Interviewer: This site on the SEP domain of human UBX domain-containing protein 2B mixes hydrophobic side chains with an acidic loop, an arginine and a histidine. An antibody has to cover the greasy parts while satisfying the polar ones.

The target is: DVQILLKLWSNGFSLDDGELRPYNEPTNAQFLESVKRGEIPLELQRLVHGGQVNLDMEDHQDQEYI

The starting Fv, numbered sequentially along each chain, is: VH: QVQLVQSGAEVKKPGASVKVSCKAFGYTFTDYDIHWVRQAPGQGLEWVGWIIPRYGIKRYAQKFQGRVTMTRDTSISTAYMELSRLRSDDTAVYYCARNREGDGVSFDSWGQGTMVTVSS VL: DIQMTQSPSSVSASVGDRVTIACQASQYIDDDLNWYQQRPGKAPQLLIYKASTLHSGVPSRFSGSGSGTDFTLTINSLQPEDFATYYCQQTDGAPYTFGGGTKLEIK

Backbone model:
Amino acid sequence: DVQILLKLWSNGFSLDDGELRPYNEPTNAQFLESVKRGEIPLELQRLVHGGQVNLDMEDHQDQEYI
Amino acid sequence: QVQLVQSGAEVKKPGASVKVSCKAFGYTFTDYDIHWVRQAPGQGLEWVGWIIPRYGIKRYAQKFQGRVTMTRDTSISTAYMELSRLRSDDTAVYYCARNREGDGVSFDSWGQGTMVTVSS
Amino acid sequence: DIQMTQSPSSVSASVGDRVTIACQASQYIDDDLNWYQQRPGKAPQLLIYKASTLHSGVPSRFSGSGSGTDFTLTINSLQPEDFATYYCQQTDGAPYTFGGGTKLEIK
């Protein structure tokens, strides 16, 4: 029931209105691998106190995040 | 000295909206969740929802879904709760509260409360 | 939603008395239970979290016990400043519901 928006940019991703997370950092790569497997990353489960997460993706890969 | 300071009392008519602010002092605002809790006069406490200031991620109690909006401005360490289409039974003191550091949910610091009165 | 039932709704007691307040959850919540104190006209203050852990600065005359569905707040040797309303809150799942409160009054 917690909506989280994963925004994919040319230079990394962001969660909702949060900061840029560069693709080349190992923890960020692990995060994205979990998403690719159709899993909710453990980081998000802890963030929402074990609540149910609805993770949606937005494609902005033609843009840099500033 | 952790402190949450809320905006002043509001009197509104049914159908209007109210926006309550909650400014944080004495800690790193983006490190802690902010929860909103209300208390009708002479009654108990009711959880409204939370916001995660770092991201703006939020969760509302289903009862308020569609009428409540929680936001924040990290540049001034301030959280906001807006409640729309007000009814007389929304009359309450609205508190912001900080979730303590660590696993779990417990509110270790509370704002002073903001009385919102809805009357025709 | 998880309902929290507090009992009694009010209790009269004297300075020096021992008081217990009960809180029952409508389903199993492990130890995800907080206790708050609210003095008239003031915001609530955290007393106990995770059923039995005393919050920093809270006097040792306060204690909490229980797990699962049945929880108790105990105040040993009541002091004048303890006359207030007490609320339990479950935090096992949102919405994080509170009990109806127990008003502790001077006899």
């Amino acid at each position: 029931d917690v909506q989280i928006l994963l925004k994919l940019w040319s230079n990394g991703f962001s969660l909702d209105d949060g900061e840029l997370r560069p693709y080349n950092e190992p923890t960020n790569a692990q995060f994205l691998e979990s998403v690719k497997r159709g899993e909710i990353p453990l980081e998000l489960q802890r963030l929402v106190h074990g609540g149910q997460v609805n993770l949606d993706m937005e494609d902005h890969q033609d843009q840099e995040y500033i | 000295q952790v402190q949450l300071v809320q905006s002043g009392a509001e009197v509104k008519k049914p159908g209007a909206s109210v926006k309550v602010s909650c400014k944080a002092f004495g800690y790193t605002f983006t490190d802690y969740d902010i929860h909103w809790v209300r208390q009708a006069p002479g009654q108990g406490l009711e959880w409204v929802g939370w916001i995660i200031p770092r991201y703006g991620i939020k969760r509302y109690a289903q009862k308020f879904q569609g009428r409540v909006t929680m936001t924040r401005d990290t540049s001034i360490s301030t959280a906001y709760m807006e409640l729309s289409r007000l009814r007389s039974d929304d009359t309450a003191v609205y508190y912001c509260a900080r979730n303590r550091e660590g696993d779990g949910v417990s509110f270790d610091s509370w704002g002073q409360g903001t009385m919102v009165t809805v009357s025709s | 939603d998880i309902q929290m039932t507090q009992s009694p709704s009010s209790v009269s007691a004297s300075v020096g008395d021992r008081v217990t307040i009960a809180c029952q959850a409508s389903q199993y919540i492990d130890d995800d239970l907080n206790w708050y104190q609210q003095r008239p006209g003031k915001a609530p203050q955290l007393l106990i979290y995770k059923a039995s852990t005393l919050h920093s600065g809270v006097p040792s005359r306060f204690s909490g016990s229980g797990s699962g569905t049945d929880f108790t707040l105990t105040i040993n040797s009541l002091q004048p400043e303890d006359f207030a309303t007490y609320y339990c809150q479950q935090t096992d799942g949102a919405p994080y519901t509170f009990g109806g409160g127990t008003k502790l009054e001077i006899k």

How do they meet?

Designer: Through the heavy chain. Its Trp50, Ile52, Tyr55, Ile57 and Arg59, in CDR-H2, cover a patch including target Val2, Ile4, Leu15, Leu47 and Val48. Its Asp33 and Val105 meet target His49, and its Asp103 pairs with target Arg46. Every structure here, and every gain, loss or tie, is a computational estimate rather than a measurement.

Interviewer: Each design is compared with the parent, the best so far. Any binding benefit from heavy-chain G104Y?

Designer: No predicted benefit, no harm. Gly104, in CDR-H3, only brushes target His49, and tyrosine finds no lasting partner. Heavy-chain Gly102 gains a backbone hydrogen bond to that histidine, but the parent stays.

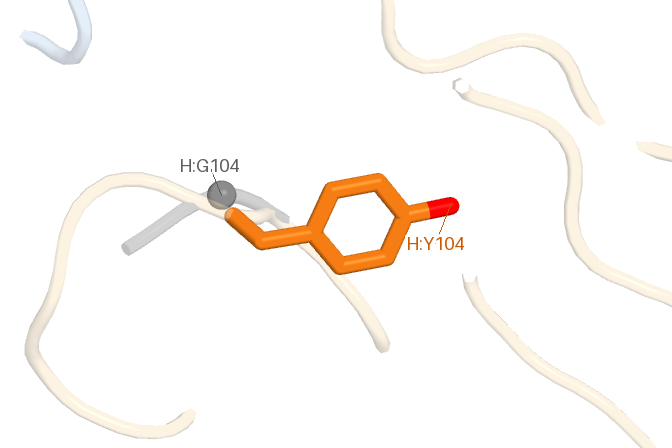
Heavy-chain G104Y, old side chain gray and new orange, with no target residue (blue in close-ups) near enough to draw. Here and below, any dashes link polar atoms that lie close in one sampled model; the text counts only contacts that most of the models share.

Interviewer: How does heavy-chain D33S with light-chain T91V alter recognition?

Designer: Predicted recognition worsens. Asp33, in CDR-H1, hydrogen-bonds to target His49, while Thr91, in CDR-L3, has no stable contact. The variant cannot be placed reliably. Serine may be too short for that bond, though neither replacement is tested alone.

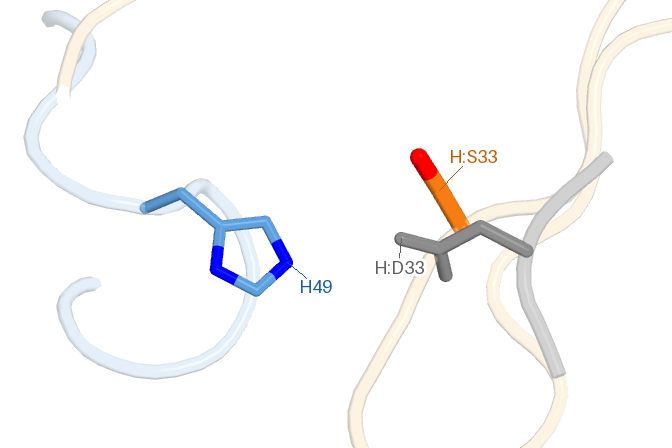
Heavy-chain D33S with target His49.

Interviewer: True or false: heavy-chain N99D would outperform the parent.

Designer: False, it is expected to underperform. Asn99, in CDR-H3, grazes target His49, and with aspartate the binding arrangement becomes uncertain. The shapes are similar, so the added charge may be the trouble.

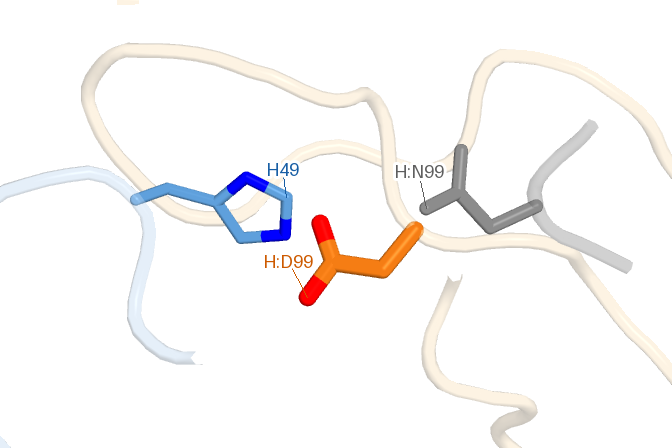
Heavy-chain N99D with target His49.

Interviewer: Does heavy-chain Y55R give better affinity?

Designer: No, poorer predicted affinity. Tyr55 lies against target Leu15, Gly18 and Leu47, and its backbone hydrogen-bonds to that of target Asp17. Arginine yields no dependable complex. Despite the acidic loop nearby, the leucines probably suit a ring better than a charge.

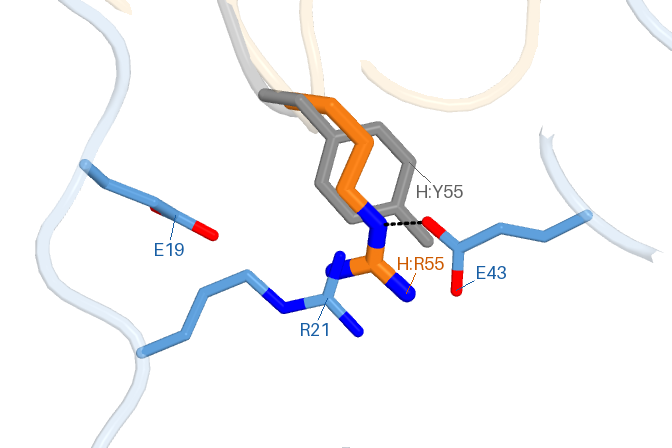
Heavy-chain Y55R, the old binder overlaid on the new pose, with target Glu19, Arg21 and Glu43.

Interviewer: Classify heavy-chain D33E: enhancing, neutral or detrimental?

Designer: Enhancing, by prediction. Glu33 keeps the hydrogen bond to target His49 and now also rests against it, suggesting that the extra methylene gives useful reach. Heavy-chain Arg54 also gains a salt bridge to target Glu19. This becomes the parent.

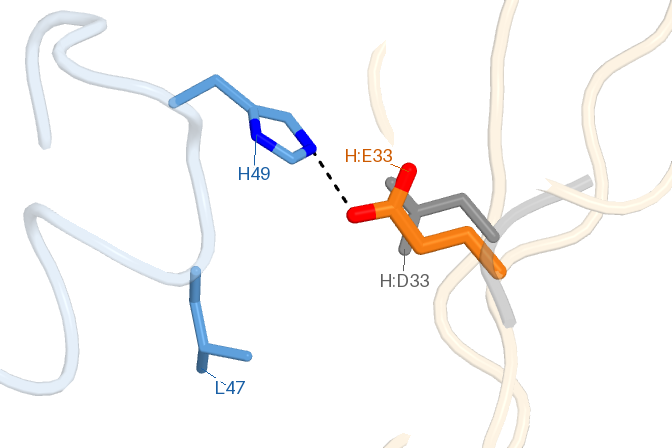
Heavy-chain D33E with target Leu47 and His49.

Interviewer: Do light-chain T53S and G93D make a better binder?

Designer: No, it is predicted to be about the same. These CDR-L2 and CDR-L3 positions hold no target contact before or after. Heavy-chain Arg72 gains a hydrogen bond to the backbone of target Asp17, but the pair is not kept.

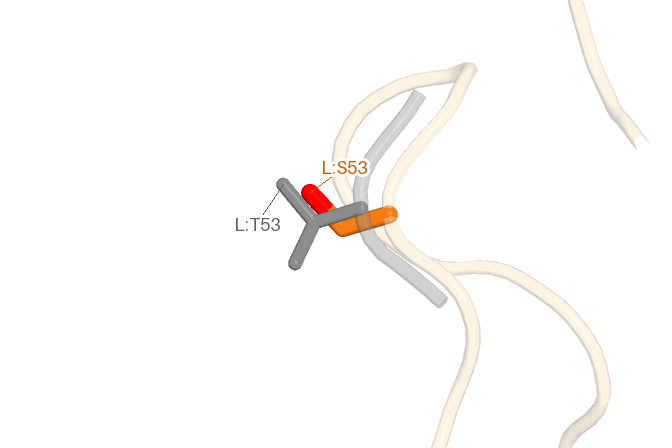
Light-chain T53S, with no target residue near enough to draw.

Interviewer: Any benefit from heavy-chain T30I?

Designer: None, it is a slight predicted liability. Neither residue engages the target from this CDR-H1 position, so the effect looks indirect. Heavy-chain Tyr55 gains contacts with target Gly18 and Arg21, while heavy-chain Arg54 loses its salt bridge to target Glu19.

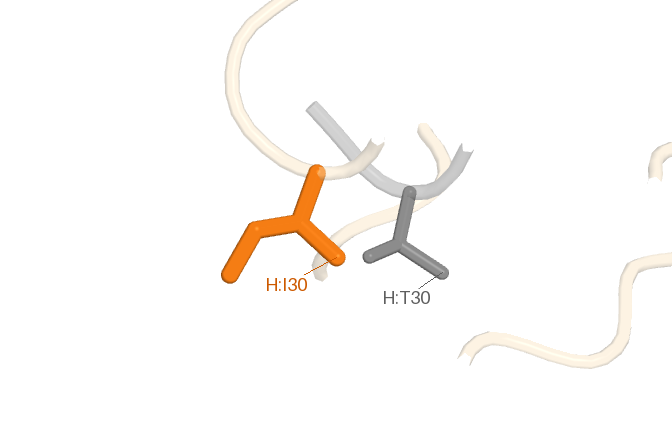
Heavy-chain T30I, with no target residue in drawing range.

Interviewer: How do heavy-chain E33S and V105I alter recognition?

Designer: It worsens greatly in the prediction. Both original residues touch target His49, and the variant finds no convincing placement. Both designs with Ser33 fare badly, which points toward the missing carboxylate, although each carries a second replacement.

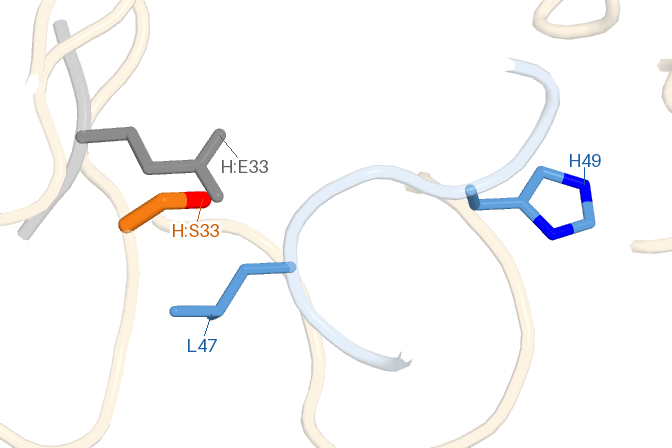
Heavy-chain E33S with target Leu47 and His49.

Interviewer: True or false: heavy-chain V105I with F107L would outperform the parent.

Designer: True, by a slight predicted margin. In CDR-H3, Ile105 leans on target His49 as valine does, and position 107 has no regular contact either way. Heavy-chain Trp50 now reaches that histidine too. The enclosure may be snugger, but the credit belongs to the pair, and both carry forward.

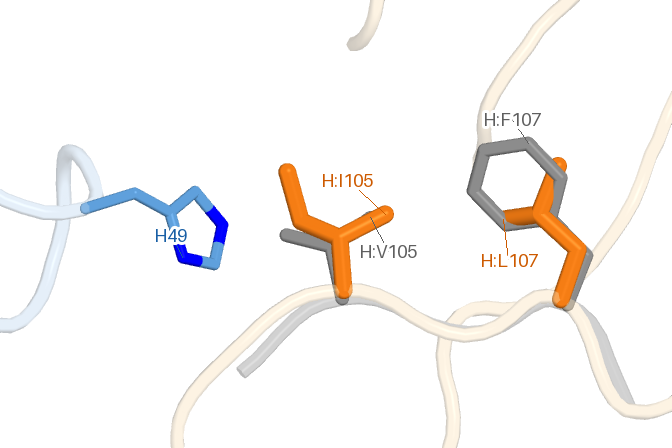
Heavy-chain V105I and F107L with target His49.

Interviewer: Does light-chain H55Q give better affinity?

Designer: No, about equal computed affinity. Neither histidine nor glutamine holds onto the target from this CDR-L2 position, and the parent stays.

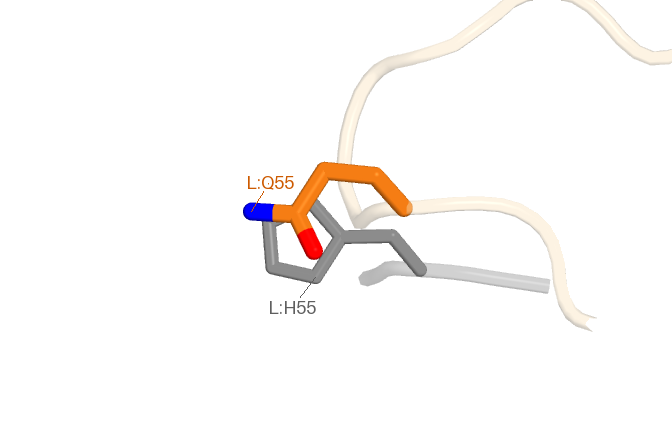
Light-chain H55Q, with no target residue close enough to show.

Interviewer: How would you classify heavy-chain R54D?

Designer: Probably detrimental, as modelled. In this parent, Arg54 of CDR-H2 only skims target Asp17, Gly18 and Glu19. Aspartate puts a negative charge near that glutamate, where repulsion is plausible. Heavy-chain Arg72 gains a salt bridge to target Asp17, but heavy-chain Trp50 loses target His49.

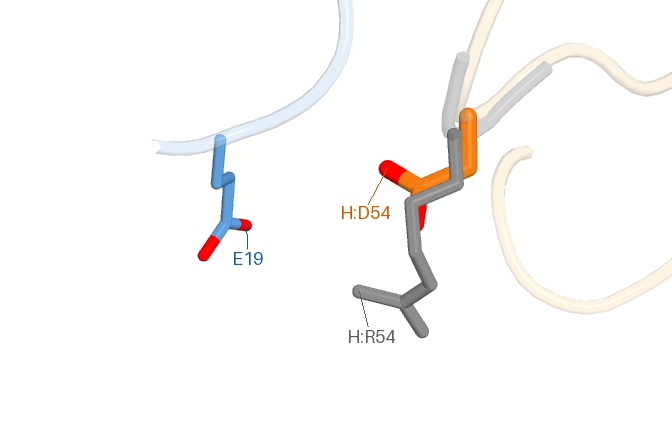
Heavy-chain R54D with target Glu19.

Interviewer: Does heavy-chain E33D make a better binder?

Designer: No, a worse one is predicted. Aspartate keeps the hydrogen bond to target His49, but both it and heavy-chain Trp50 lack the parent's close fit against that residue. This reversal supports the idea that length matters along with charge.

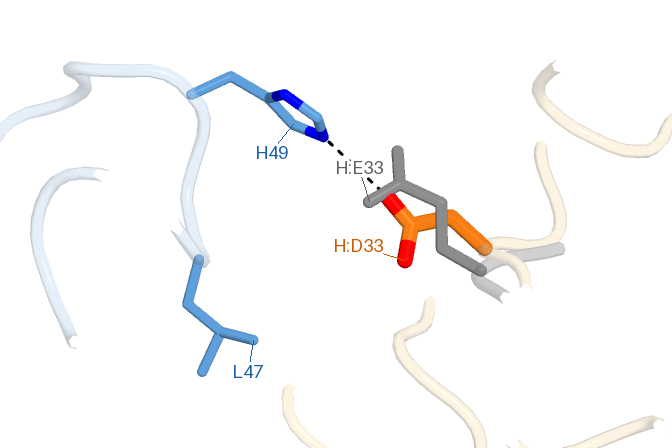
Heavy-chain E33D with target Leu47 and His49.

Interviewer: Any benefit from heavy-chain L107F with light-chain T91I?

Designer: Neither benefit nor harm is predicted. Both positions remain without a firm target contact. Heavy-chain Tyr55 picks up target Gly18 and heavy-chain Arg72 pairs with target Asp17, while heavy-chain Trp50 loses target His49. Those shifts may cancel, and the parent stays.

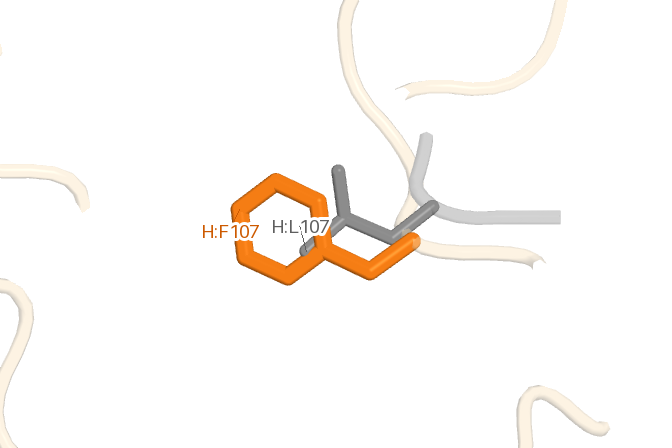
Heavy-chain L107F, with no target residue near enough to draw.

Interviewer: How do heavy-chain W50Y and Y55I alter recognition?

Designer: Modelled recognition worsens sharply. Trp50 spans target Val2, Val48 and His49, and Tyr55 covers target Leu15 and Leu47. With both replaced, no trustworthy complex emerges. Smaller side chains may cover this surface poorly, though their effects cannot be separated.

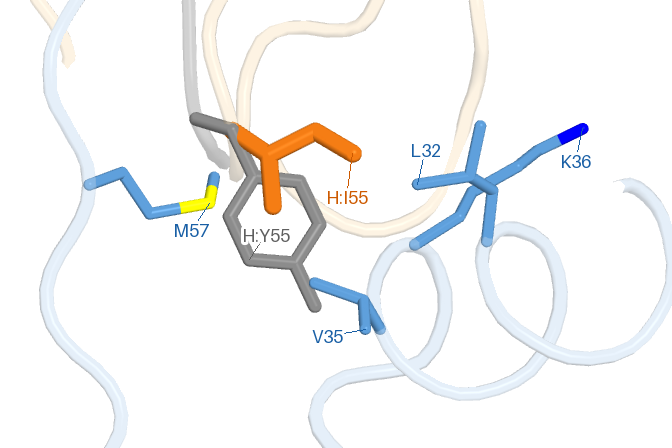
Heavy-chain Y55I, the old binder overlaid on the new pose, with target Leu32, Val35, Lys36 and Met57.

Interviewer: True or false: heavy-chain N99Q would outperform the parent.

Designer: False, it is predicted to fall far short. Asn99 has only glancing contact with target His49, yet glutamine leaves the binding mode unresolved. Added length and added charge both hurt, so this position may need a small neutral amide, perhaps to shape CDR-H3.

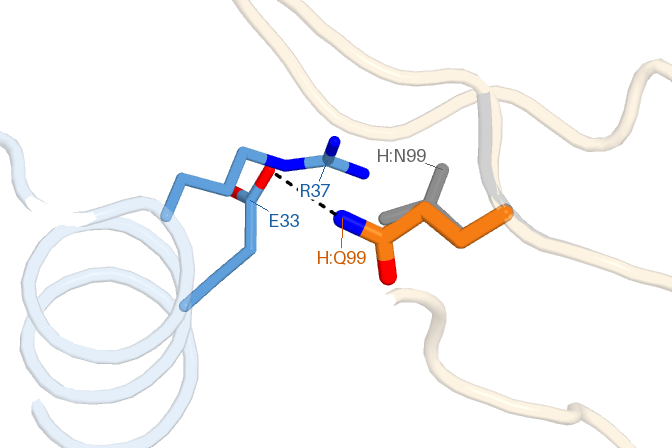
Heavy-chain N99Q, the old binder overlaid on the new pose, with target Glu33 and Arg37.

Interviewer: Do heavy-chain I52N and I105L give better affinity?

Designer: No, far poorer predicted affinity. Ile52 sits against target Leu47 and Ile105 against target His49, and the variant has no reliable placement. Asparagine is a polar partner for a leucine, and Leu105 branches differently from isoleucine. Either could be responsible.

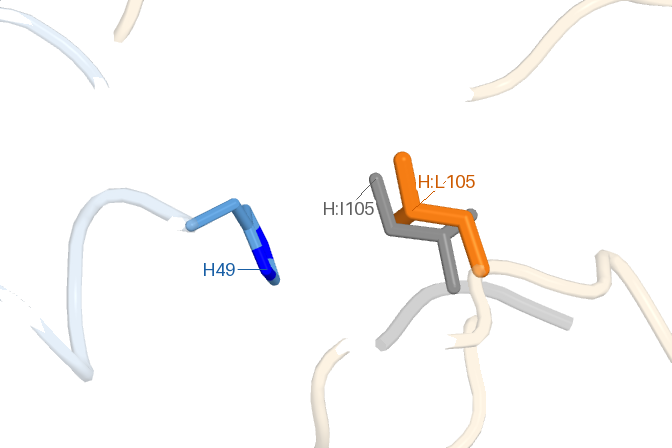
Heavy-chain I105L with target His49.

Interviewer: Classify heavy-chain G104Y with light-chain T53S.

Designer: Strongly enhancing, by prediction. Gly104 brushes target His49, whereas Tyr104 makes no persistent contact, nor does light-chain position 53 before or after. Elsewhere, heavy-chain Glu101 settles against target Leu47, and heavy-chain Tyr55 against target Gly18.

Replacing glycine may restrict CDR-H3 to a useful shape. But G104Y alone is neutral in the starting design, as is T53S alongside G93D in an earlier parent, so any such effect seems to depend on context. The contacts do not explain the size of the gain. Both replacements are kept.

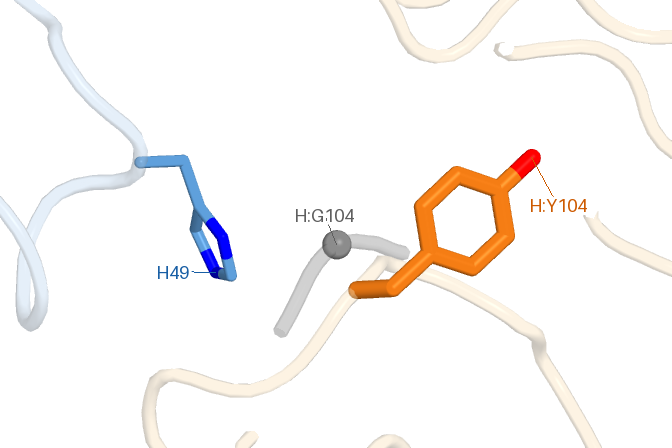
Heavy-chain G104Y with target His49.

Interviewer: Which design is best overall?

Designer: That one, carrying heavy-chain D33E, G104Y, V105I and F107L with light-chain T53S. It is predicted to bind far better than the start, and its interface is modelled with confidence.

Its sequence is: VH: QVQLVQSGAEVKKPGASVKVSCKAFGYTFTDYEIHWVRQAPGQGLEWVGWIIPRYGIKRYAQKFQGRVTMTRDTSISTAYMELSRLRSDDTAVYYCARNREGDYISLDSWGQGTMVTVSS VL: DIQMTQSPSSVSASVGDRVTIACQASQYIDDDLNWYQQRPGKAPQLLIYKASSLHSGVPSRFSGSGSGTDFTLTINSLQPEDFATYYCQQTDGAPYTFGGGTKLEIK

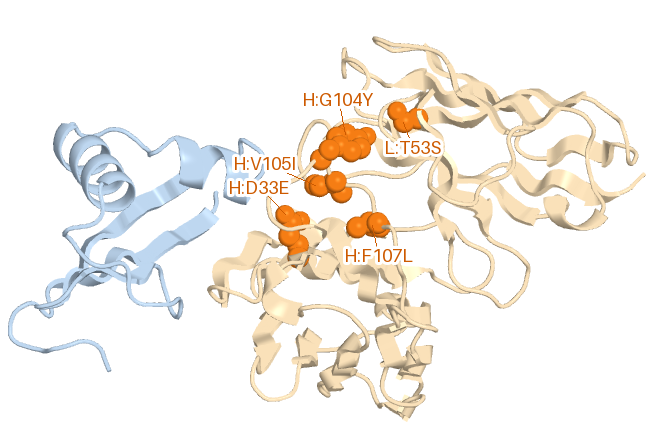
The final complex, target pale blue and binder pale orange, with side chains that differ from the start as orange spheres.

Interviewer: What does this target want from a binder?

Designer: The predictions favor a heavy chain that surrounds target His49, with glutamate at 33 for hydrogen bonding and reach, tryptophan at 50, and a beta-branched hydrophobic residue at 105. Heavy-chain Asp103 adds a backbone hydrogen bond to that histidine and a salt bridge to target Arg46.

They also favor keeping heavy-chain Trp50, Ile52 and Tyr55 as aromatic and aliphatic cover for the target's valines and leucines, in an interface completed by heavy-chain Ile57, Arg59 and Glu101. Heavy-chain Asn99 is worth preserving despite its faint contact, as is heavy-chain Tyr104 together with light-chain Ser53 in this background.

On the heavy chain, they argue against shortening residue 33, adding charge or length at 99, placing arginine at 55, shrinking both aromatics at 50 and 55, and probably putting an acid at 54 beside the target's acidic loop.